Client: A tyrosine sits between a proline and a run of glycines in a loop of my target, a BIG2 domain-containing protein. What does the surface around it want from a 71-residue minibinder?

Target: MLFAAVALMAACGGGRDPRQLVVEPEAPAVLVGETLALTARAPGDGAADAEWEVQEPYGGGLLHSQGSRVTYVPPEAAGTYHLVLRTPGHKQTVEVQVLPSPALEPLSPRIAPGSSVTFRVRMRGLPRDTAVWTVAEAEGGEITADGRYTAPRRPGVYHVTATSTSDPSASARATVTVGAD

Starting binder: MRVRVRYNGKTEKEVEVEPGKVAYLEFSEDIRLALLKYEGELVVLVQRKDGKISETVEFKEDPDSEIEVLD

Modelled complex:
Amino acid sequence: MLFAAVALMAACGGGRDPRQLVVEPEAPAVLVGETLALTARAPGDGAADAEWEVQEPYGGGLLHSQGSRVTYVPPEAAGTYHLVLRTPGHKQTVEVQVLPSPALEPLSPRIAPGSSVTFRVRMRGLPRDTAVWTVAEAEGGEITADGRYTAPRRPGVYHVTATSTSDPSASARATVTVGAD
Amino acid sequence: MRVRVRYNGKTEKEVEVEPGKVAYLEFSEDIRLALLKYEGELVVLVQRKDGKISETVEFKEDPDSEIEVLD
Repeated sequence: MLFAAVALMAACGGGRDPRQLVVEPEAPAVLVGETLALTARAPGDGAADAEWEVQEPYGGGLLHSQGSRVTYVPPEAAGTYHLVLRTPGHKQTVEVQVLPSPALEPLSPRIAPGSSVTFRVRMRGLPRDTAVWTVAEAEGGEITADGRYTAPRRPGVYHVTATSTSDPSASARATVTVGAD
Repeated sequence: MRVRVRYNGKTEKEVEVEPGKVAYLEFSEDIRLALLKYEGELVVLVQRKDGKISETVEFKEDPDSEIEVLD
């Protein structure tokens, strides 16, 4: 039922403000190097007059800053940013998470037993590209601090992870196929 | 798409703008660009230090700037 659904959605804020807009997606997040579309909706039709702006200096840009839909282009720096959404008589802040986007190369190397490959990572959105390198499998070979992986003698599939020294939650993983080729 | 950007007559940088991705160039702490292909067009956004509002600016219209798609 329409009223029941509205009441459940409004349970978290005390009294409802009829000017409050619903922004989709909920909990907006975007990777550095990608864009994010956001849509504002009102219980009526008030979102058509919306104007958007980015609150932070160097907080990225908007391809469209008027109307119910906007495309956010994040800055190269990961972090928490805020879009300000204005309608007549109302101002609302939308929190957007800009996430690091590690780029690990090669992602799927195929190498001979005992041979080596050098991995490289860029920690896009973080201040440095430095990483801690690990191999998931105890018998999966060795990796140096500068990303040089040496495969074990045993054929198999092994996993190499680069984890940012600037942000331990930012990592990328490669799958290494070690065969008898 | 390969794009060459000159600013202030002498500083020149090149970047690859992949479909569906945003490329970034930094000329200074105050001149940072985001470049993307959007609806068939190259869009260049200037990310500014000096305001509370990020603005979209057509960089081609700045007399101190030149943008060239190299393909």

Consultant: Every structure and binding effect we discuss is computed, not measured. That tyrosine is the target's Y58. In each contact we describe, the residue doing the touching is the binder's and its partners are the target's.

Client: Binder Y38 packs against target L63 and H64, hydrogen-bonding to the latter, while L45 on the next strand touches G61, L63 and V73. Would Y38->A/L45->M improve on the start?

Consultant: No, it is predicted to be a lateral change, so the start remains the working design. A38 only grazes L63, while M45 keeps leucine's partners and adds L62. A gain may offset a loss.

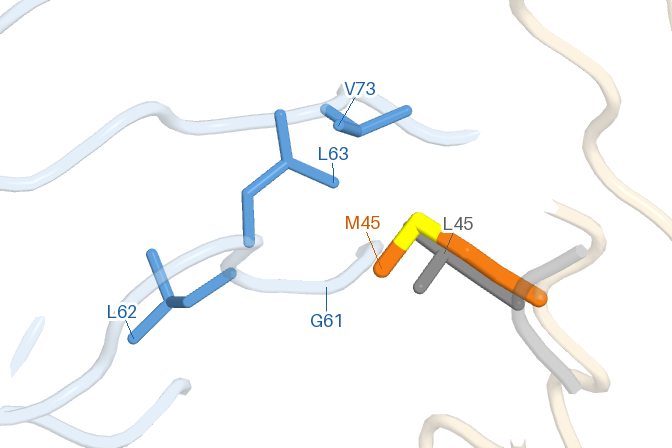
L45->M beside target G61, L62, L63 and V73, with the old side chain gray, the new one orange and target residues blue. Here and below, any dashes link polar atoms that lie close in one sampled model; the text goes by what most predictions agree on, which may be fewer bonds.

Client: Binder loop residue K21 forms a salt bridge with E34, and Y38 still meets L63 and H64. Does K21->R/Y38->F tend to improve or spoil binding?

Consultant: It tends to improve predicted binding, and both substitutions carry forward. R21 keeps the bridge and adds packing against G33, despite the target's positive R124 nearby. F38 covers L63, H64 and T71, and binder E39 takes over hydrogen bonding to H64. Broader packing may explain the gain, though neither substitution is isolated.

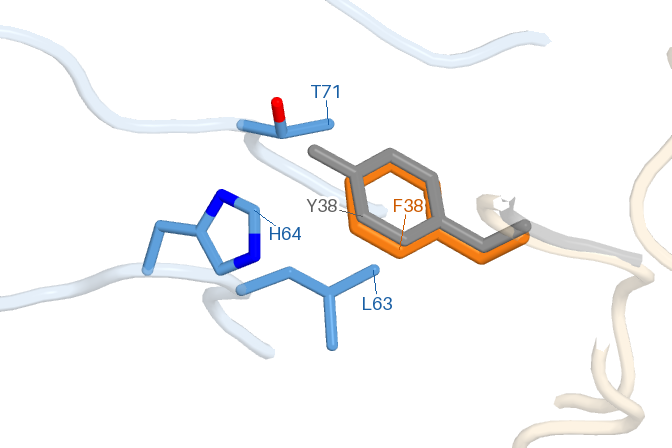
Y38->F beside target L63, H64 and T71.

Client: On one binder strand, R32 rests against Y58 and L36 against V73. Does R32->H/L36->F weaken binding?

Consultant: Yes, in the prediction it does, so we keep neither. H32 still meets Y58 and F36 reaches T35, L63 and V73, but E39 loses its bond to H64. The larger ring may shift the fit despite touching more residues.

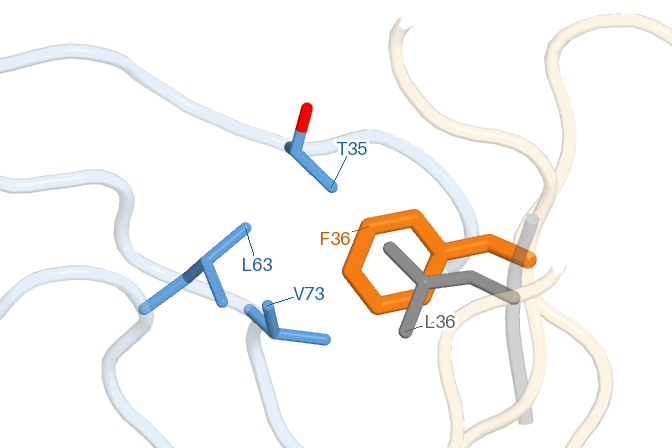
L36->F beside target T35, L63 and V73.

Client: R21 pairs with E34, and F38 covers L63, H64 and T71. True or false: with R21->Q/F38->Y, the binder no longer binds as well as the working design.

Consultant: True, it is expected to bind less well and is set aside. Y38 keeps the same packing partners, but Q21 merely brushes G33, and E39's bond to H64 disappears. Losing the salt bridge is a plausible cause.

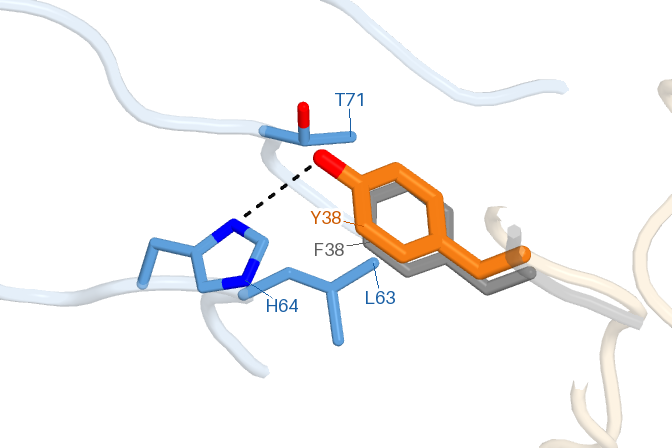
F38->Y beside target L63, H64 and T71.

Client: Binder strand residue I53 touches the target's V54. How would binding shift with I53->E?

Consultant: It is predicted not to shift, so I53 stays. Glutamate finds no lasting partner, and other contacts come and go. The isoleucine contact apparently contributes little.

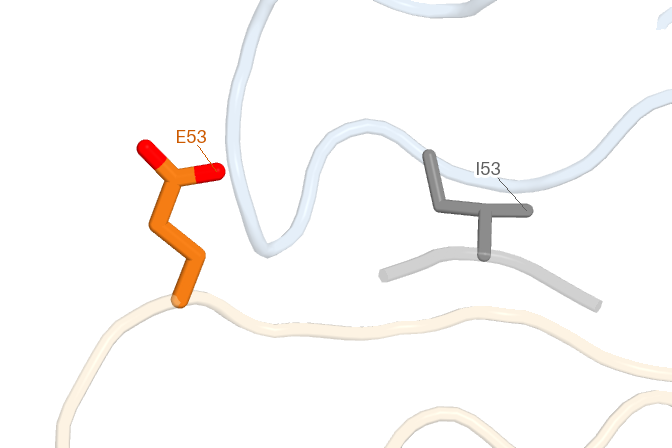
I53->E, with the old binder laid onto the new pose and no target residue close enough to draw.

Client: With R32 against Y58 and I53 against target V54, would swapping the working design for the R32->Y/I53->H variant improve it?

Consultant: No, the computed result is level, and the working design stands. Y32 still lies against Y58, while H53 has no stable contact. A tyrosine ring may offer a flat packing surface much as arginine does.

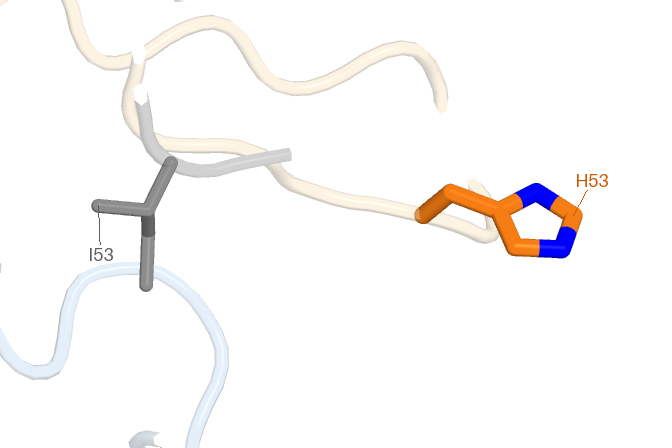
I53->H, with the old binder laid onto the new pose and no target residue within drawing range.

Client: F38 lies over L63, H64 and T71, and the adjoining loop residue E39 hydrogen-bonds to H64. Tell me whether F38->R/E39->D tends to improve or spoil binding.

Consultant: It spoils predicted binding badly and is dropped. R38 touches only L63, D39 has no steady partner, and L36 loses V73. Probably a charge suits this partly hydrophobic patch poorly, and aspartate may be too short to reach H64.

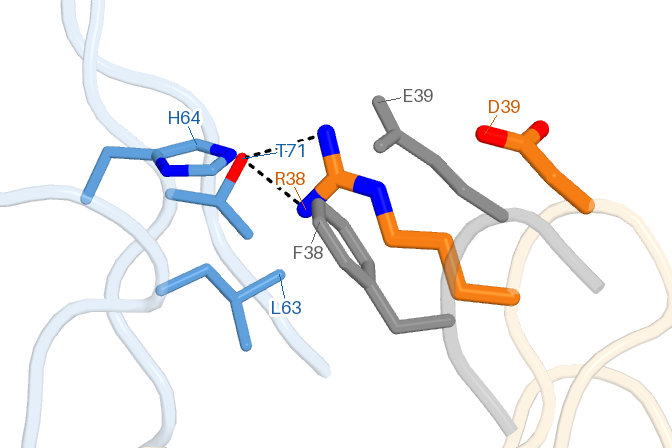
F38->R/E39->D beside target L63, H64 and T71.

Client: The binder's S54, on a strand, has no steady target contact. Does S54->V weaken binding?

Consultant: No, it strengthens modelled binding and joins the working design. Valine has no steady contact here either. Binder V43 gains L63, while E29 and R32 lose Y58 and E39 loses H64, so the contacts don't explain the gain. Valine's preference for strands might steady the binder.

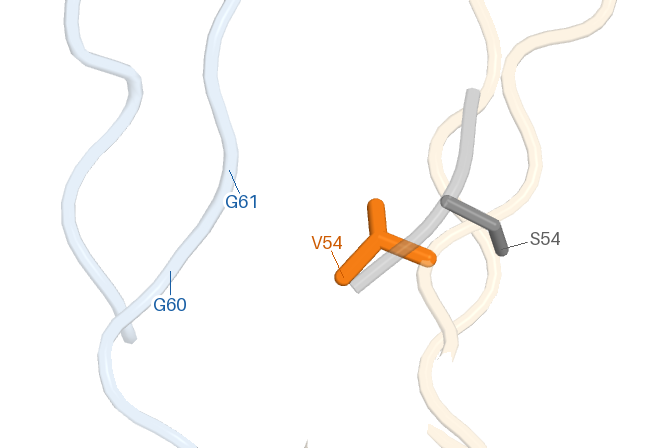
S54->V with target G60 and G61.

Client: Binder strand residue Q47 leans on Y58. True or false: with Q47->A, binding falls below that of the working design.

Consultant: False; it is predicted to bind about as well, and Q47 stays. Alanine still touches Y58, and binder R32 and the backbone of R48 pick up contacts with that tyrosine. A long side chain seems dispensable here.

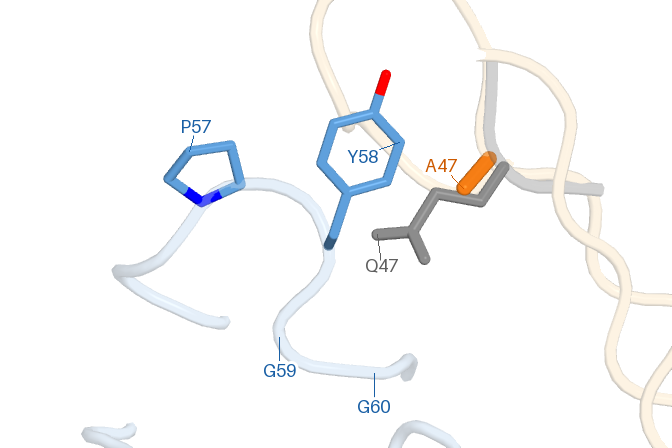
Q47->A beside target P57, Y58, G59 and G60.

Client: Neither T11, in a binder loop, nor I53 now holds a steady target contact. How would binding shift with T11->E/I53->K?

Consultant: It is expected to strengthen, and both carry forward. Neither new side chain engages the target steadily, but D30's backbone bonds to Y58, R32 packs against Y58, and Q47 bonds to G60's backbone. The effect may be indirect, and the credit cannot be divided.

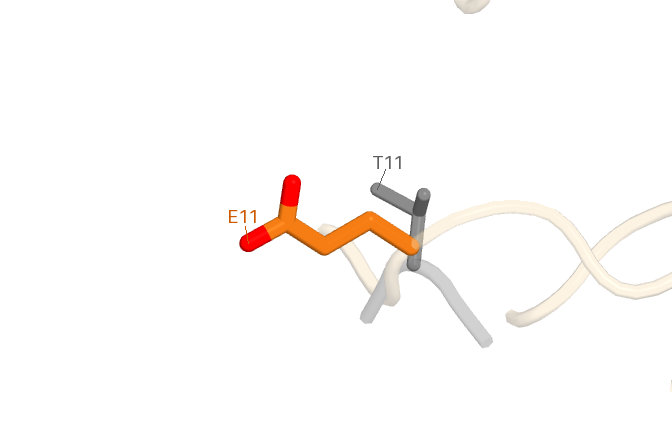
T11->E, with no target residue near enough to draw.

Client: L36 sits on V73, and F38 on L63, H64 and T71. Would moving to the L36->W/F38->I variant be an improvement?

Consultant: No, it is a large predicted setback, and we keep neither. No reliable bound arrangement emerges, so there are no new contacts to read. Tryptophan may be too bulky, and isoleucine may cover the patch poorly.

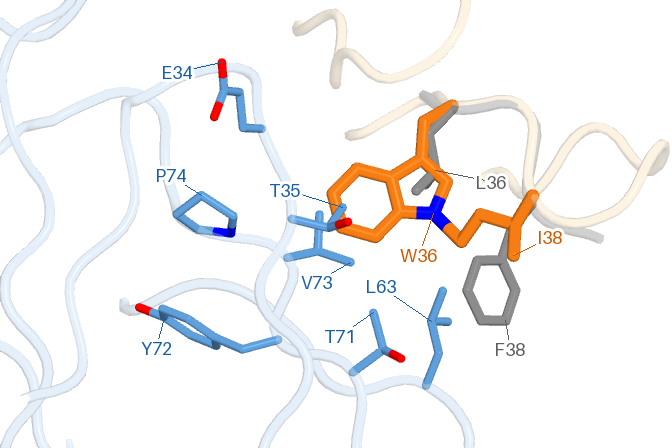
L36->W/F38->I laid onto the earlier design's pose, with target E34, T35, L63, T71, Y72, V73 and P74.

Client: Binder loop residue G20 just brushes G33, and L36 meets V73. Is G20->Y/L36->M likely to help or spoil binding?

Consultant: It is predicted to spoil it severely and is discarded. The binder's placement becomes uncertain. The loop may need glycine's small size or flexibility, though methionine could also be responsible.

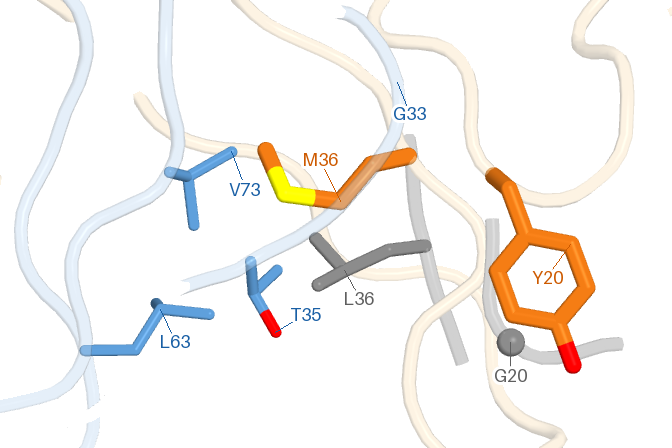
G20->Y/L36->M with target G33, T35, L63 and V73.

Client: Binder V54 now packs against P57 and Y58, while T56 on the same strand skims G60 and G61. Does V54->S/T56->V weaken binding?

Consultant: Yes, computed binding weakens, so the working design stands. S54 touches P57 and bonds to its backbone, and V56 meets G61. However, the backbones of D30 and K49 lose their bonds to Y58, and Q47 loses its bond to G60. Valine at 54 may help seat this target loop, consistent with its earlier benefit.

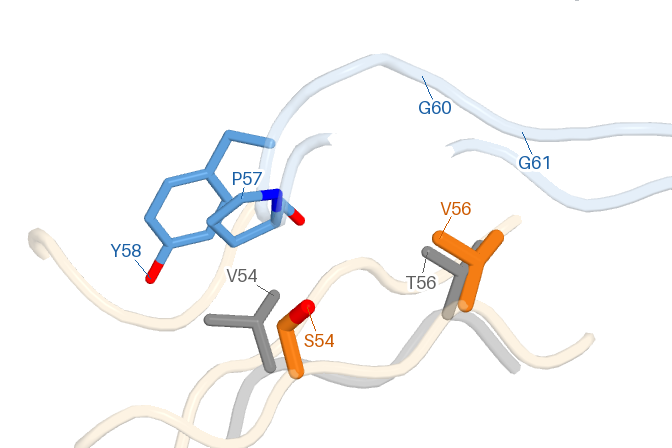
V54->S/T56->V beside target P57, Y58, G60 and G61.

Client: R21 bridges to E34. Binder V22 bonds backbone to backbone with G33 and packs against G33, E34 and V73. True or false: with R21->Y/V22->L, the binder no longer binds as well.

Consultant: True, it is predicted to bind far less well, and neither is kept. No trustworthy docking emerges. Tyrosine removes the charge that pairs with E34, and leucine may crowd the close backbone contact.

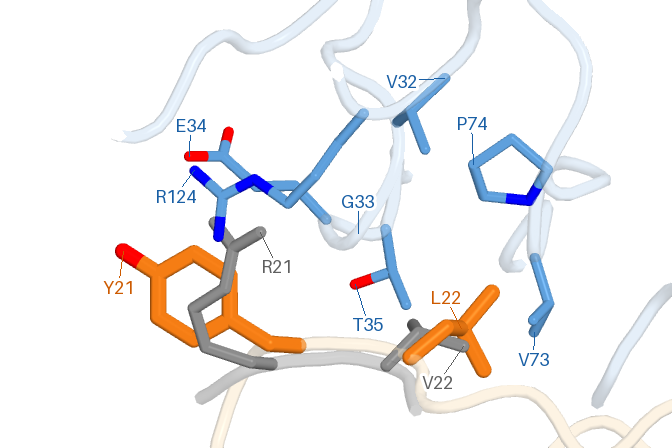
R21->Y/V22->L laid onto the earlier design's pose, with target V32, G33, E34, T35, V73, P74 and R124.

Client: R32 rests on Y58, and V43 on the next binder strand hardly reaches L63. How would binding shift with R32->P/V43->E?

Consultant: It would weaken sharply in the prediction, so this variant is dropped. E43 packs against L63 and bonds to H64, but P32 loses the target, and the backbone bonds from D30 and K49 to Y58 vanish. Proline lacks a backbone amide hydrogen and may distort the strand, though a charge beside L63 could also cost.

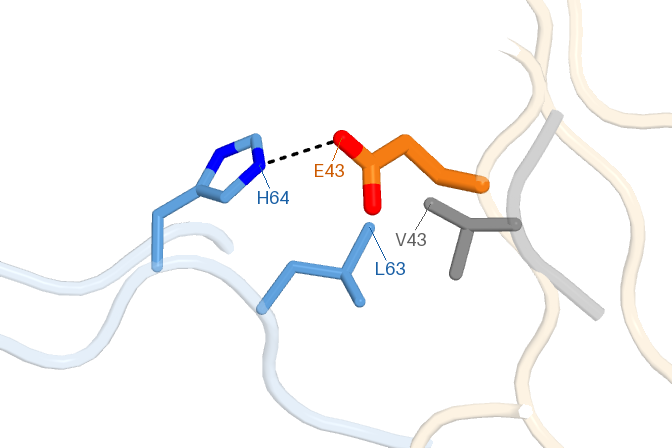
V43->E beside target L63 and H64.

Client: Q47 now touches Y58 and G60 and bonds to G60's backbone. Would swapping in the Q47->Y variant improve the working design?

Consultant: No, it is a predicted setback, and Q47 stays. Y47 packs against Y58, G60 and G61 without that hydrogen bond. Since alanine is tolerated in an earlier design, excess bulk seems a likelier cause than the missing bond alone.

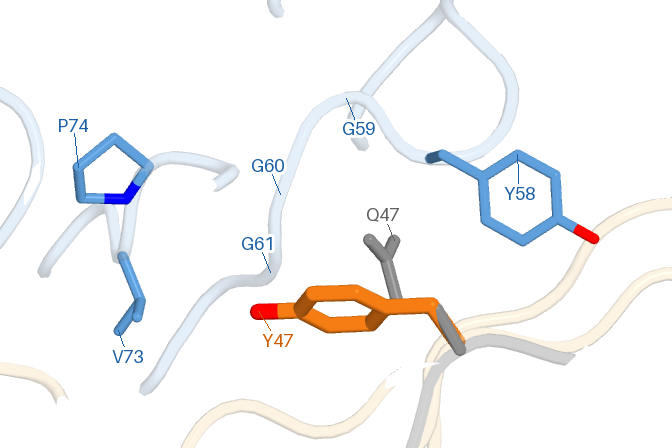
Q47->Y beside target Y58, G59, G60, G61, V73 and P74.

Client: Which design comes out best overall?

Consultant: The one carrying T11->E/K21->R/Y38->F/I53->K/S54->V. It is predicted to bind far better than the start, with a confidently modelled interface.

Final binder: MRVRVRYNGKEEKEVEVEPGRVAYLEFSEDIRLALLKFEGELVVLVQRKDGKKVETVEFKEDPDSEIEVLD

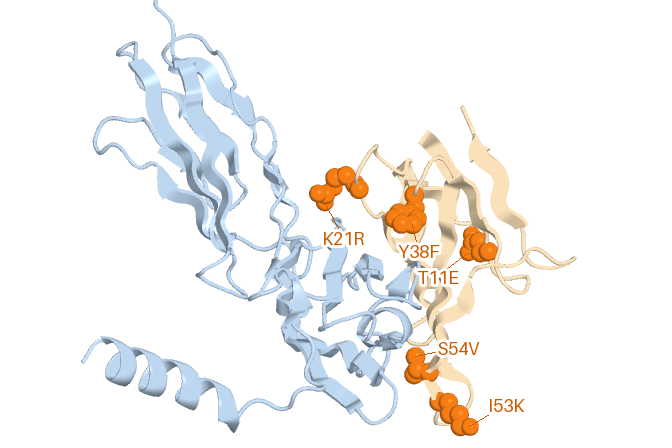
The final complex, with the target pale blue, the binder pale orange and side chains that differ from the start as orange spheres.

Client: So what does this target want from a binder?

Consultant: At the target's G33 and E34 loop, the predictions favor a positive side chain at binder position 21, with compact V22 making the backbone bond. Binder Y24, never varied, packs against V32, G33, P75 and E76 and bonds to the backbones of G33 and P74.

Over target L63, T71 and V73, they favor hydrophobic side chains that fit: binder L36, F38 and L45. Around target Y58, they favor backbone bonds from binder D30 and K49, arginine or tyrosine at 32, glutamine or alanine at 47, and valine at 54. Binder E11 and K53 help as a pair, without steady contact.

They argue against losing the charge at 21, adding one at 38, putting proline at 32, or enlarging 20, 22, 36 or 47. Except at 47, those warnings come from paired substitutions, so individual blame is uncertain.